The target is magnesium-dependent phosphatase 1, a small enzyme of the haloacid dehalogenase superfamily. The site considered here poses a mixed chemical problem. Acidic and basic side chains lie close together, separated by a small nonpolar patch and by loops whose exposed backbone can also form hydrogen bonds. A binder has to match charge with charge and still cover the greasy ground between them. All the structures here, and all the verdicts on binding, come from computation; nothing has been measured.

Target sequence: MAPLPKLAVFDLDYTLWPFWVDTHVDPPFHKSSDGTVRDRRGQNIRLYPEVPEVLERLRSLGVPVAAASRTGEIEGANQLLELFDLVKYFGHREIYPGSKVAHFERLHHKTGVPFSQMVFFDDEERNIIDVGKLGVSCIHVQNGMNLQTLTQGLETFAKAQAGR

The binder is a minibinder of 86 residues, and two of its helices, the first and the third, face the target.

Starting binder sequence: SEEERQERIRRQQAKYQRLARFLREMFLREQREAYGGPSPEAMALFEEFIERMQALVRDNPDLPNGEVQQRVHDLYDDFEARLRAL

Here is the predicted structure of the unmutated complex.
């Protein structure tokens, strides 16, 4: 029986969606009559295709989920989570500027979950290094989240637990 | 057009004013919870950060948004590091 993390934490930009919410798009966003999510200029906004399945897999496994993002586009990021119907998956959303060390310290404080019981998915190496120093199992995401990356991340977490 | 440029500038300024309000509320809440309120030194650091962010946005109306964001991140990181050092 492979151990599961007590908390799975996700970056947003280039992890759940293939853009920087503070740069590449023009909030506010809305859902059009055809069901697509669009920005103020009409640009179609999409998640990486498997993201809902990744989050649902974690829910079915009983693994709580949080977001940790350094974006200053706080309202827009939260609006995207709402419009894509993802809010239900996130027990905590830490979305604001600063080192992600601070985001994780706040997650630890709010949840009581030790850093060694967390897994973290992020596309930026700096965040991986900084958060990894806390003892969090960090997975460098290269092509956005998908089920394969989730599976590999959970295996990496389980292996790290065995070496403790 | 100049009208479109001025509207973009207004939206950007309003965005950073909302960010400043959010960060102030967060800063004050955390200082209250940890210490019963900010020290004068902590408050001075926060106000310096806000002043620098507002000046950056005001003084660079044509800077690409991605570069403004990067510079704001750098300012916040400096503030955060100096706050932790108190």
């Amino acid at each position: 029986m492979a151990p599961l993390p007590k908390l799975a934490v996700f970056d947003l930009d280039y992890t759940l969606w293939p853009f920087w919410v503070d740069t590449h798009v023009d909030p506010p966003f809305h859902k059009s009559s055809d069901g697509t999510v669009r920005d103020r200029r009409g640009q179609n906004i999409r998640l990486y295709p498997e993201v809902p399945e990744v989050l649902e897999r974690l829910r079915s496994l009983g693994v709580p989920v949080a977001a940790a993002s350094r974006t200053g586009e706080i309202e827009g990021a939260n609006q995207l989570l709402e419009l894509f119907d993802l809010v239900k998956y996130f027990g905590h959303r830490e979305i604001y500027p600063g080192s992600k060390v601070a985001h994780f310290e706040r997650l630890h404080h709010k949840t009581g979950v030790p850093f060694s019981q967390m897994v973290f998915f992020d596309d930026e190496e700096r965040n991986i290094i900084d958060v990894g120093k806390l003892g969090v199992s960090c997975i460098h995401v290269q092509n956005g989240m998908n089920l394969q990356t989730l599976t590999q991340g959970l295996e990496t977490f389980a292996k790290a637990q065995a070496g403790r | 057009s100049e009208e479109e440029r001025q509207e973009r500038i207004r939206r950007q300024q309003a965005k950073y004013q909302r960010l400043a309000r959010f960060l102030r509320e967060m800063f004050l809440r955390e200082q209250r919870e940890a210490y019963g309120g900010p020290s004068p030194e902590a408050m001075a650091l926060f106000e310096e950060f806000i002043e620098r962010m507002q000046a950056l946005v005001r003084d660079n109306p044509d800077l690409p948004n991605g570069e403004v964001q990067q510079r704001v991140h750098d300012l916040y990181d400096d503030f955060e590091a100096r706050l932790r050092a108190l």

On the target, the acids are D22, E73 and E75, the bases R40, R70, R106 and R126, and the nonpolar patch is I74, Y96 and P97, with G98 and S99 beside it. From the binder's helix 1, K15 pairs with E73, R18 with E75 and E30 with R106, while L19, F22 and M26 cover I74 and Y96. R11 lies against R40 despite their like charges. From helix 3, N65 and Q69 meet D22, Y76 covers P97 and G98, D77 pairs with R70, and E80 hydrogen-bonds to the backbone of S99. This is the first working design.

The first step is K15R, in the middle of helix 1, where the lysine forms a salt bridge with the target's E73. The mutation is predicted to stabilize the complex, so R15 joins the working design. The arginine keeps the same salt bridge, and the contacts alone do not explain the gain; its larger charged group may suit the acidic spot better.

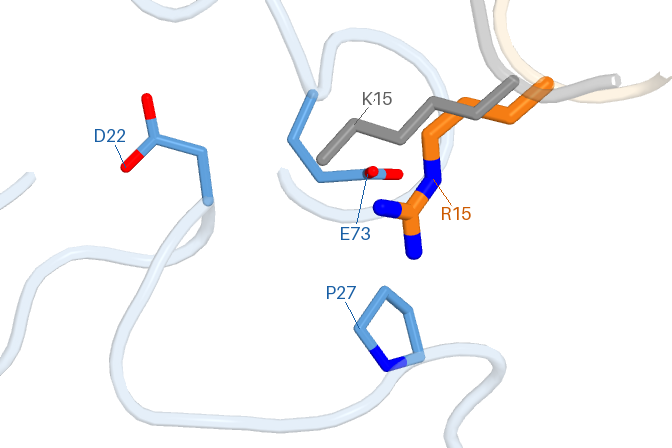
K15R beside target residues D22, P27 and E73, with the old side chain in gray, the new one in orange and the target in blue. Throughout, dashed lines are the polar contacts of just the one model drawn; some don't hold up in repeat predictions, and the text doesn't count them.

Next comes E80Q, near the end of helix 3. E80 rests against G98 and hydrogen-bonds to the backbone of S99. The swap removes the negative charge but keeps a similar size, and it is predicted to be severely damaging, so E80 stays. Q80 holds no lasting contact with the target. L19 and H73 both gain contact with P97, yet this does not make up for the loss. The charge itself probably matters here.

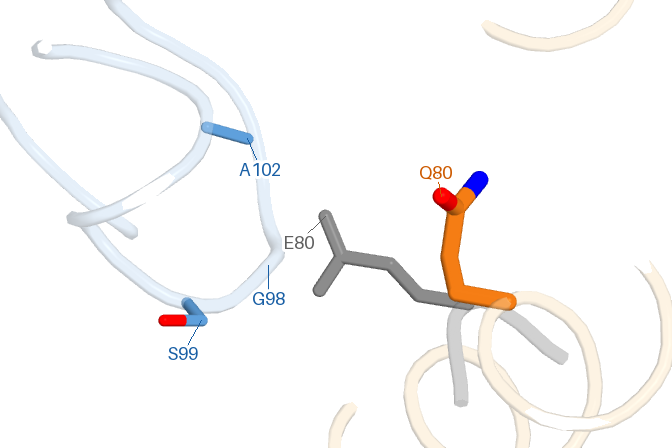
E80Q near target residues G98, S99 and A102.

H73N lies on the face of helix 3 that looks toward the R70 loop, where the histidine only grazes R70. In the prediction the change is neutral, and H73 remains in the working design. N73 makes equally light contact, with R70 and P97, while E80 loses its contact with G98. With so little touching before or after, a small effect is unsurprising.

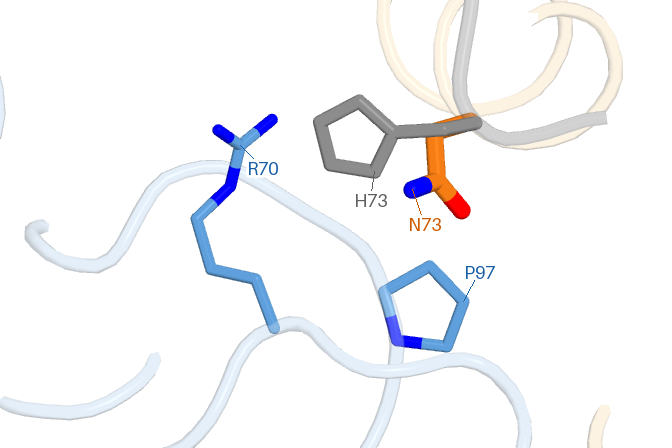
H73N near target residues R70 and P97.

D77E, one turn further along helix 3, lengthens an acid that is paired with the target's R70. It comes out far behind in the prediction, and D77 is kept. E77 still pairs with R70, and the one listed loss, E80's contact with G98, also accompanied the neutral H73N. The contacts therefore leave the size of this penalty unexplained.

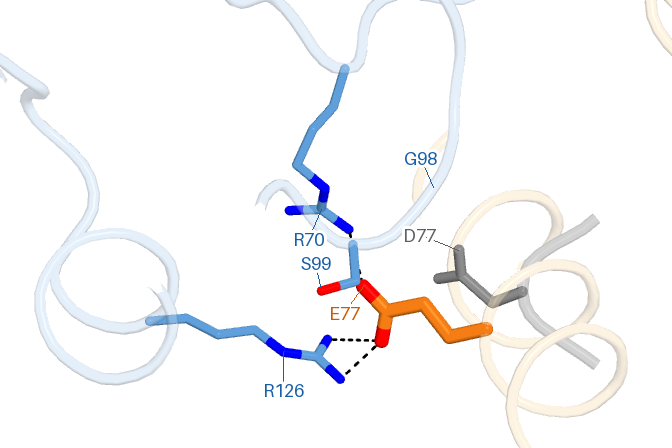
D77E near target residues R70, G98, S99 and R126.

Three mutations then arrive together: L19R/E30T/E80D. L19 lightly touches G72 and I74, E30 pairs with R106, and E80 holds G98 and the backbone of S99. The combination is predicted to destabilize the complex strongly, and none of it is kept. The model offers no trustworthy placement, so there are no new contacts to read. E30T gives up a charge that R106 had matched, but the three effects cannot be separated.

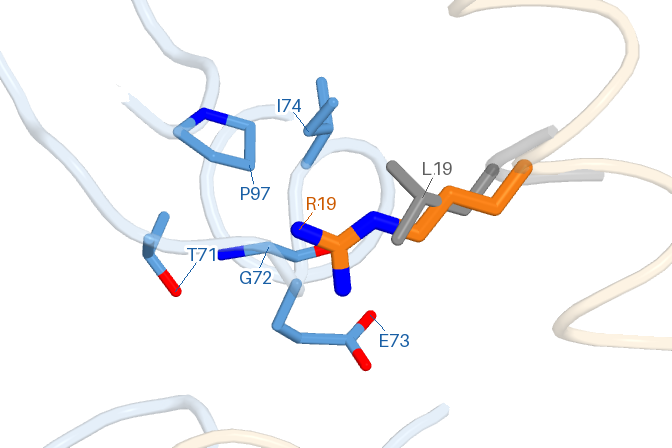
L19R, laid onto the earlier design's pose, near target residues T71, G72, E73, I74 and P97.

Q69A trims a side chain near the start of helix 3 that lies against D22. The smaller residue is predicted to be advantageous, and A69 enters the working design alongside R15. A69 still touches D22, whose backbone now accepts a hydrogen bond from R15 instead of N65. A small side chain may simply fit more easily at this spot.

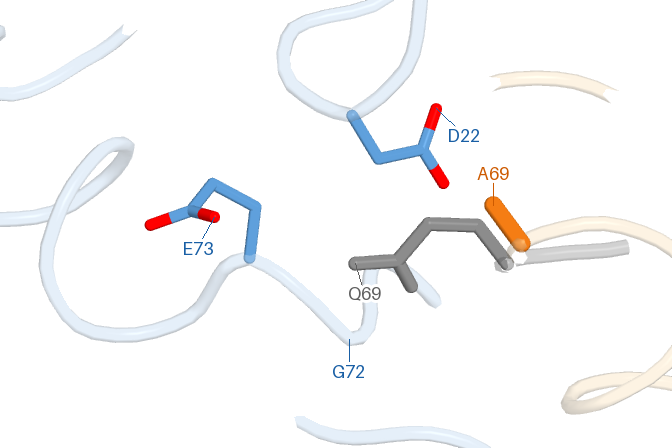
Q69A near target residues D22, G72 and E73.

The next step is E30D/G66D/Y76L. E30 both touches and pairs with R106, G66 grazes T23, and Y76 covers P97 and G98. Together the mutations come out behind in the prediction, and the working design is unchanged. D30 keeps the salt bridge but loses the broader contact, D66 reaches W20, and L76 still covers P97 and G98. Elsewhere, H73 loses a hydrogen bond to D22 and its contact with T71. The shorter acid at 30 may contribute, but no single mutation can be blamed.

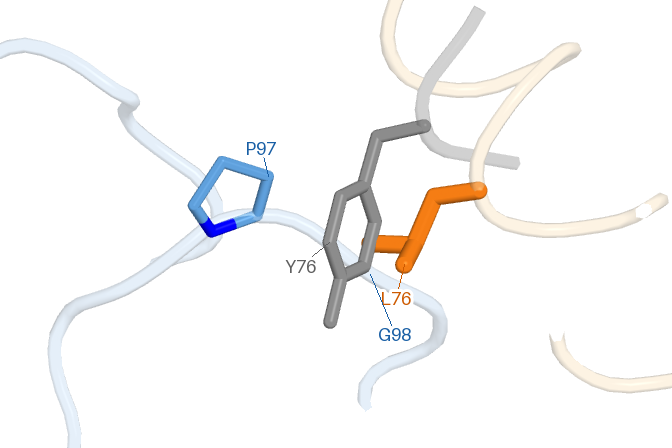
Y76L near target residues P97 and G98.

M26E/A69L/E80M changes both helices. M26 covers Y96, A69 touches D22, and E80 holds G98 and the S99 backbone. The trio is predicted to be highly damaging, and all three original residues stay. No reliable arrangement emerges from the model. M26E brings charge to a nonpolar contact and E80M removes charge from a polar one, so both are plausible culprits, though the step cannot tell them apart.

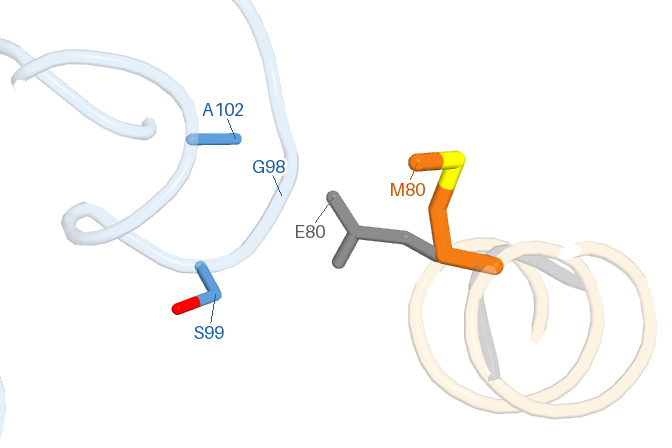
E80M, laid onto the earlier design's pose, near target residues G98, S99 and A102.

R15L/R18E/L19R rewrites one stretch of helix 1. R15 pairs with E73 and hydrogen-bonds to the D22 backbone, R18 pairs with E75, and L19 covers G72 and I74. The prediction puts this variant far behind, and the working design stands. Its placement is again too uncertain to describe. Two positive charges facing target acids are gone, one of them replaced by an acid, which is a likely but unproven cause.

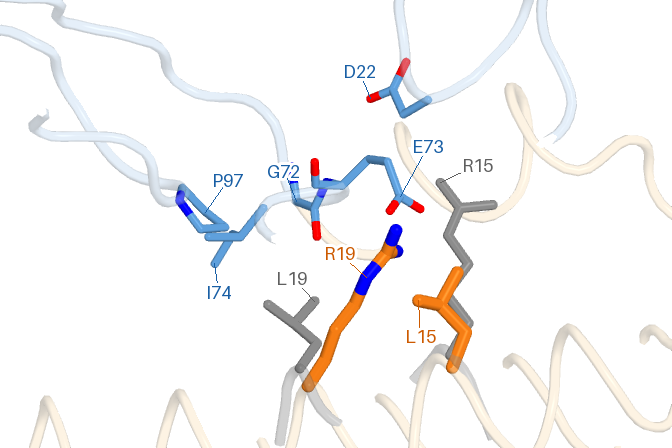
R15L and L19R, laid onto the earlier design's pose, near target residues D22, G72, E73, I74 and P97.

H73N/Y76M/D77E reworks helix 3. H73 now hydrogen-bonds to D22 and touches T71, Y76 covers P97 and G98, and D77 pairs with R70. The trio is predicted to stabilize the complex, and all three mutations are carried forward. N73 hydrogen-bonds to R70 and to the backbones of R70 and G98, M76 keeps its predecessor's contacts, and E77 pairs with both R70 and R126 while touching G98 and S99. L19 also reaches P97, though A69 loses D22. Since H73N was neutral and D77E harmful when tested singly in an earlier design, the benefit seems to depend on context. Which partner matters remains open.

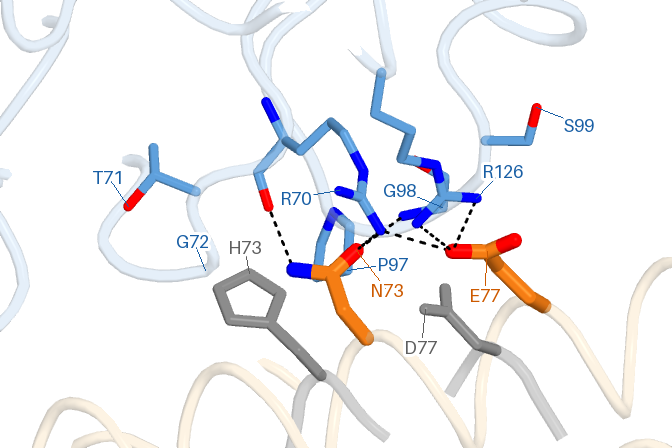
H73N and D77E near target residues R70, T71, G72, P97, G98, S99 and R126.

L19E/L23T/N73D follows. L19 covers G72, I74 and P97, L23 brushes Y96 and P97, and N73 has the hydrogen bonds just described. The set is predicted to destabilize the complex badly, and none is adopted. Without a dependable modelled pose, the new contacts are unknown. Two nonpolar residues beside a nonpolar patch have become polar or charged, which probably hurts, but N73D is not isolated.

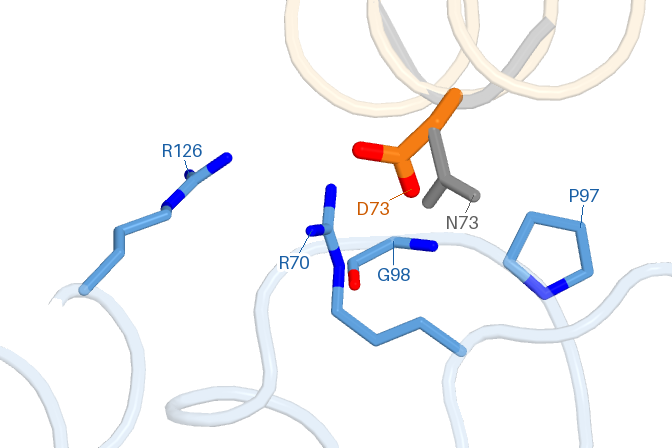
N73D, laid onto the earlier design's pose, near target residues R70, P97, G98 and R126.

M26E now appears alone, replacing the methionine that covers Y96 from helix 1. It is predicted to be damaging, though not drastically, and M26 is retained. E26 finds no steady partner on the target. A charged side chain is probably a poor substitute for a nonpolar one against this aromatic ring.

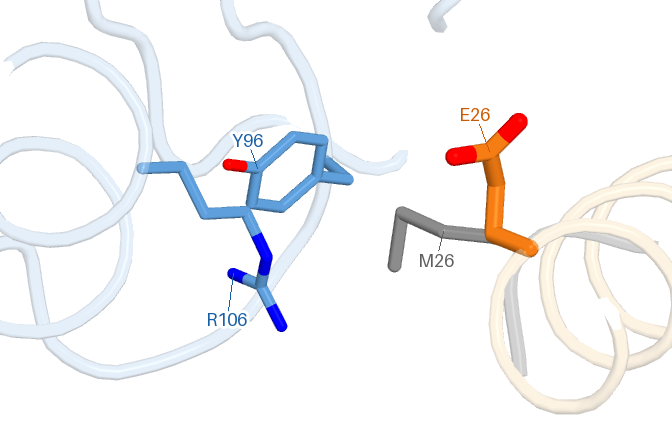
M26E near target residues Y96 and R106.

In F22E/G66Y/E77D, F22 covers I74 and Y96, G66 grazes T23, and E77 bridges R70 and R126. The variant is predicted to bind less well than the working design, which stays as it was. E22 keeps I74 but loses Y96 and sits near the like-charged E75. Y66 reaches W20. D77 keeps R126 and gains a hydrogen bond to the S99 backbone but gives up R70, while E80 exchanges its S99 bond for a salt bridge with R106. Repulsion at 22 is a reasonable suspect, not an isolated cause.

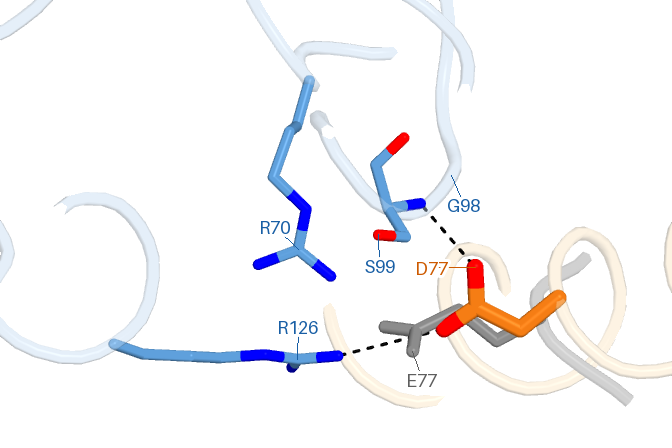
E77D near target residues R70, G98, S99 and R126.

R11E/R18Y/E77D tests the outer turns of helix 1 along with position 77. R11 lies against like-charged R40, R18 grazes E75, and E77 bridges two arginines. The outcome is strongly unfavorable in the prediction, and nothing is carried forward. Yet E11 forms a salt bridge with R40 and Y18 rests against E75. D77 keeps R70 and bonds to the S99 backbone but loses R126. That loss may weigh on the result, but the local gains on helix 1 leave much unexplained.

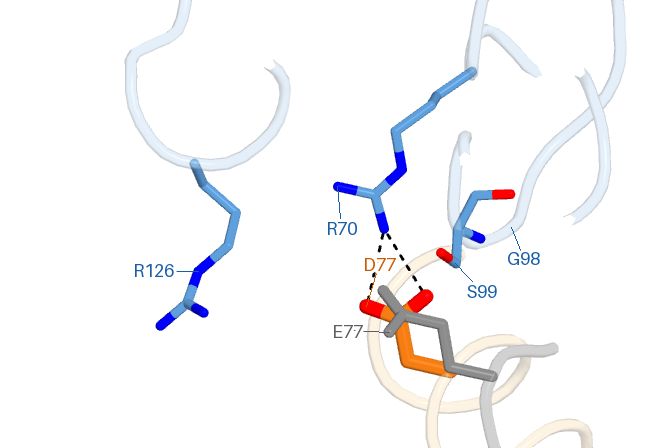
E77D, from the variant that also carries R11E and R18Y, near target residues R70, G98, S99 and R126.

N73R replaces the asparagine that hydrogen-bonds to R70 and to the backbones of R70 and G98. Alone, it is predicted to be severely damaging, so N73 stays. R73 does pair with D22 and still touches R70 and P97, but the listed hydrogen bonds are gone. Placing a positive charge beside the target's own R70 is the likely problem.

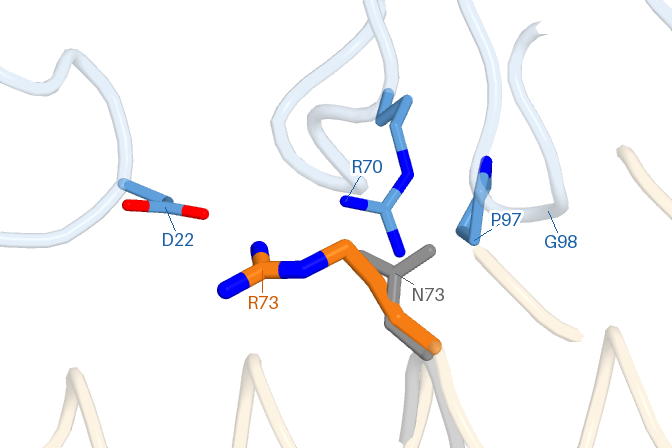
N73R near target residues D22, R70, P97 and G98.

R11A removes the arginine lying against R40. The mutation is predicted to be tolerated, with no clear gain or loss, and R11 remains. A11 has no steady contact with the target, while R15 and N65 pick up contacts around D22. Losing a contact between like charges probably costs little.

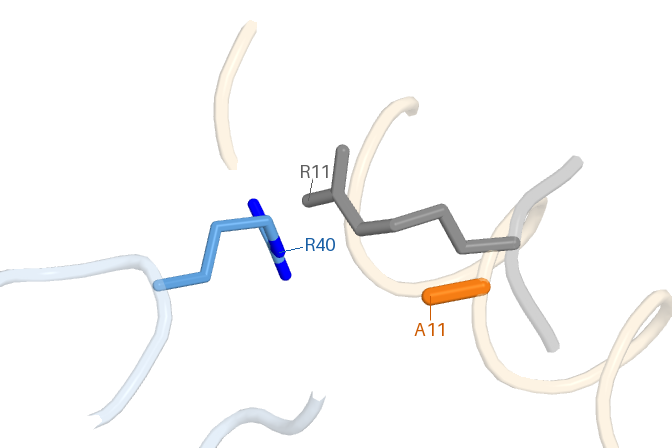
R11A near target residue R40.

R15L/R18E/F22Y returns to helix 1. R15 serves E73 and the D22 backbone, R18 grazes E75, and F22 covers I74 and Y96. The combination falls far behind in the prediction, and the working design is kept. The binder settles differently on the target: L15 only skims E75, E18 touches nothing steadily, and Y22 meets Y96 and R106 but not I74. Loss of the positive charge at 15 fits the result, though the three mutations remain entangled.

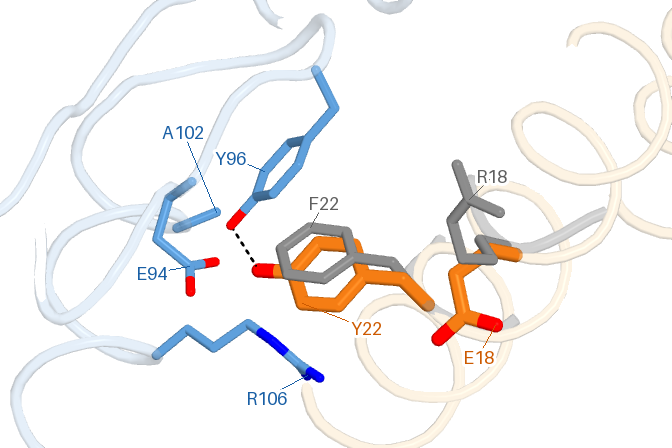
F22Y and R18E, with the old binder laid onto the new pose, near target residues E94, Y96, A102 and R106.

The best design overall is therefore the one carrying K15R/Q69A/H73N/Y76M/D77E. It is predicted to bind far better than the starting design, and its interface is modelled with confidence.

Best binder sequence: SEEERQERIRRQQARYQRLARFLREMFLREQREAYGGPSPEAMALFEEFIERMQALVRDNPDLPNGEVAQRVNDLMEDFEARLRAL

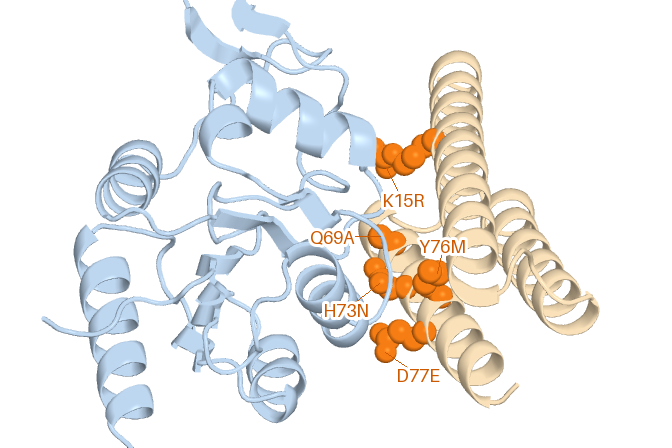
The whole complex, with the target in pale blue, the binder in pale orange and the side chains that differ from the start as orange spheres.

Taken together, the predictions favor a binder that matches this site's charges and keeps its nonpolar center covered. On helix 1, position 15 wants a long positive side chain for E73, with arginine preferred to lysine; leucine appears only in failed combinations. Position 26 wants a nonpolar residue against Y96, since glutamate alone is harmful. Leucine at 19 and phenylalanine at 22 look worth keeping for the same patch, although their replacements were never tested singly. Glutamate at 30 suits R106, with the same reservation. Position 11 has room for change, as alanine is neutral.

On helix 3, glutamate at 80 is the clearest requirement: even the similarly sized but uncharged glutamine is costly. Position 73 favors asparagine and should not carry arginine beside R70. Position 77 needs an acid, but its best length depends on its neighbors: glutamate is harmful in one setting and part of a gain in another. Methionine at 76 belongs to that same gain, so its own share is unknown. Position 69 favors alanine over glutamine. Above all, avoid putting positive charge next to the target's arginines, removing it from beside the target's acids, or setting a charged group against Y96.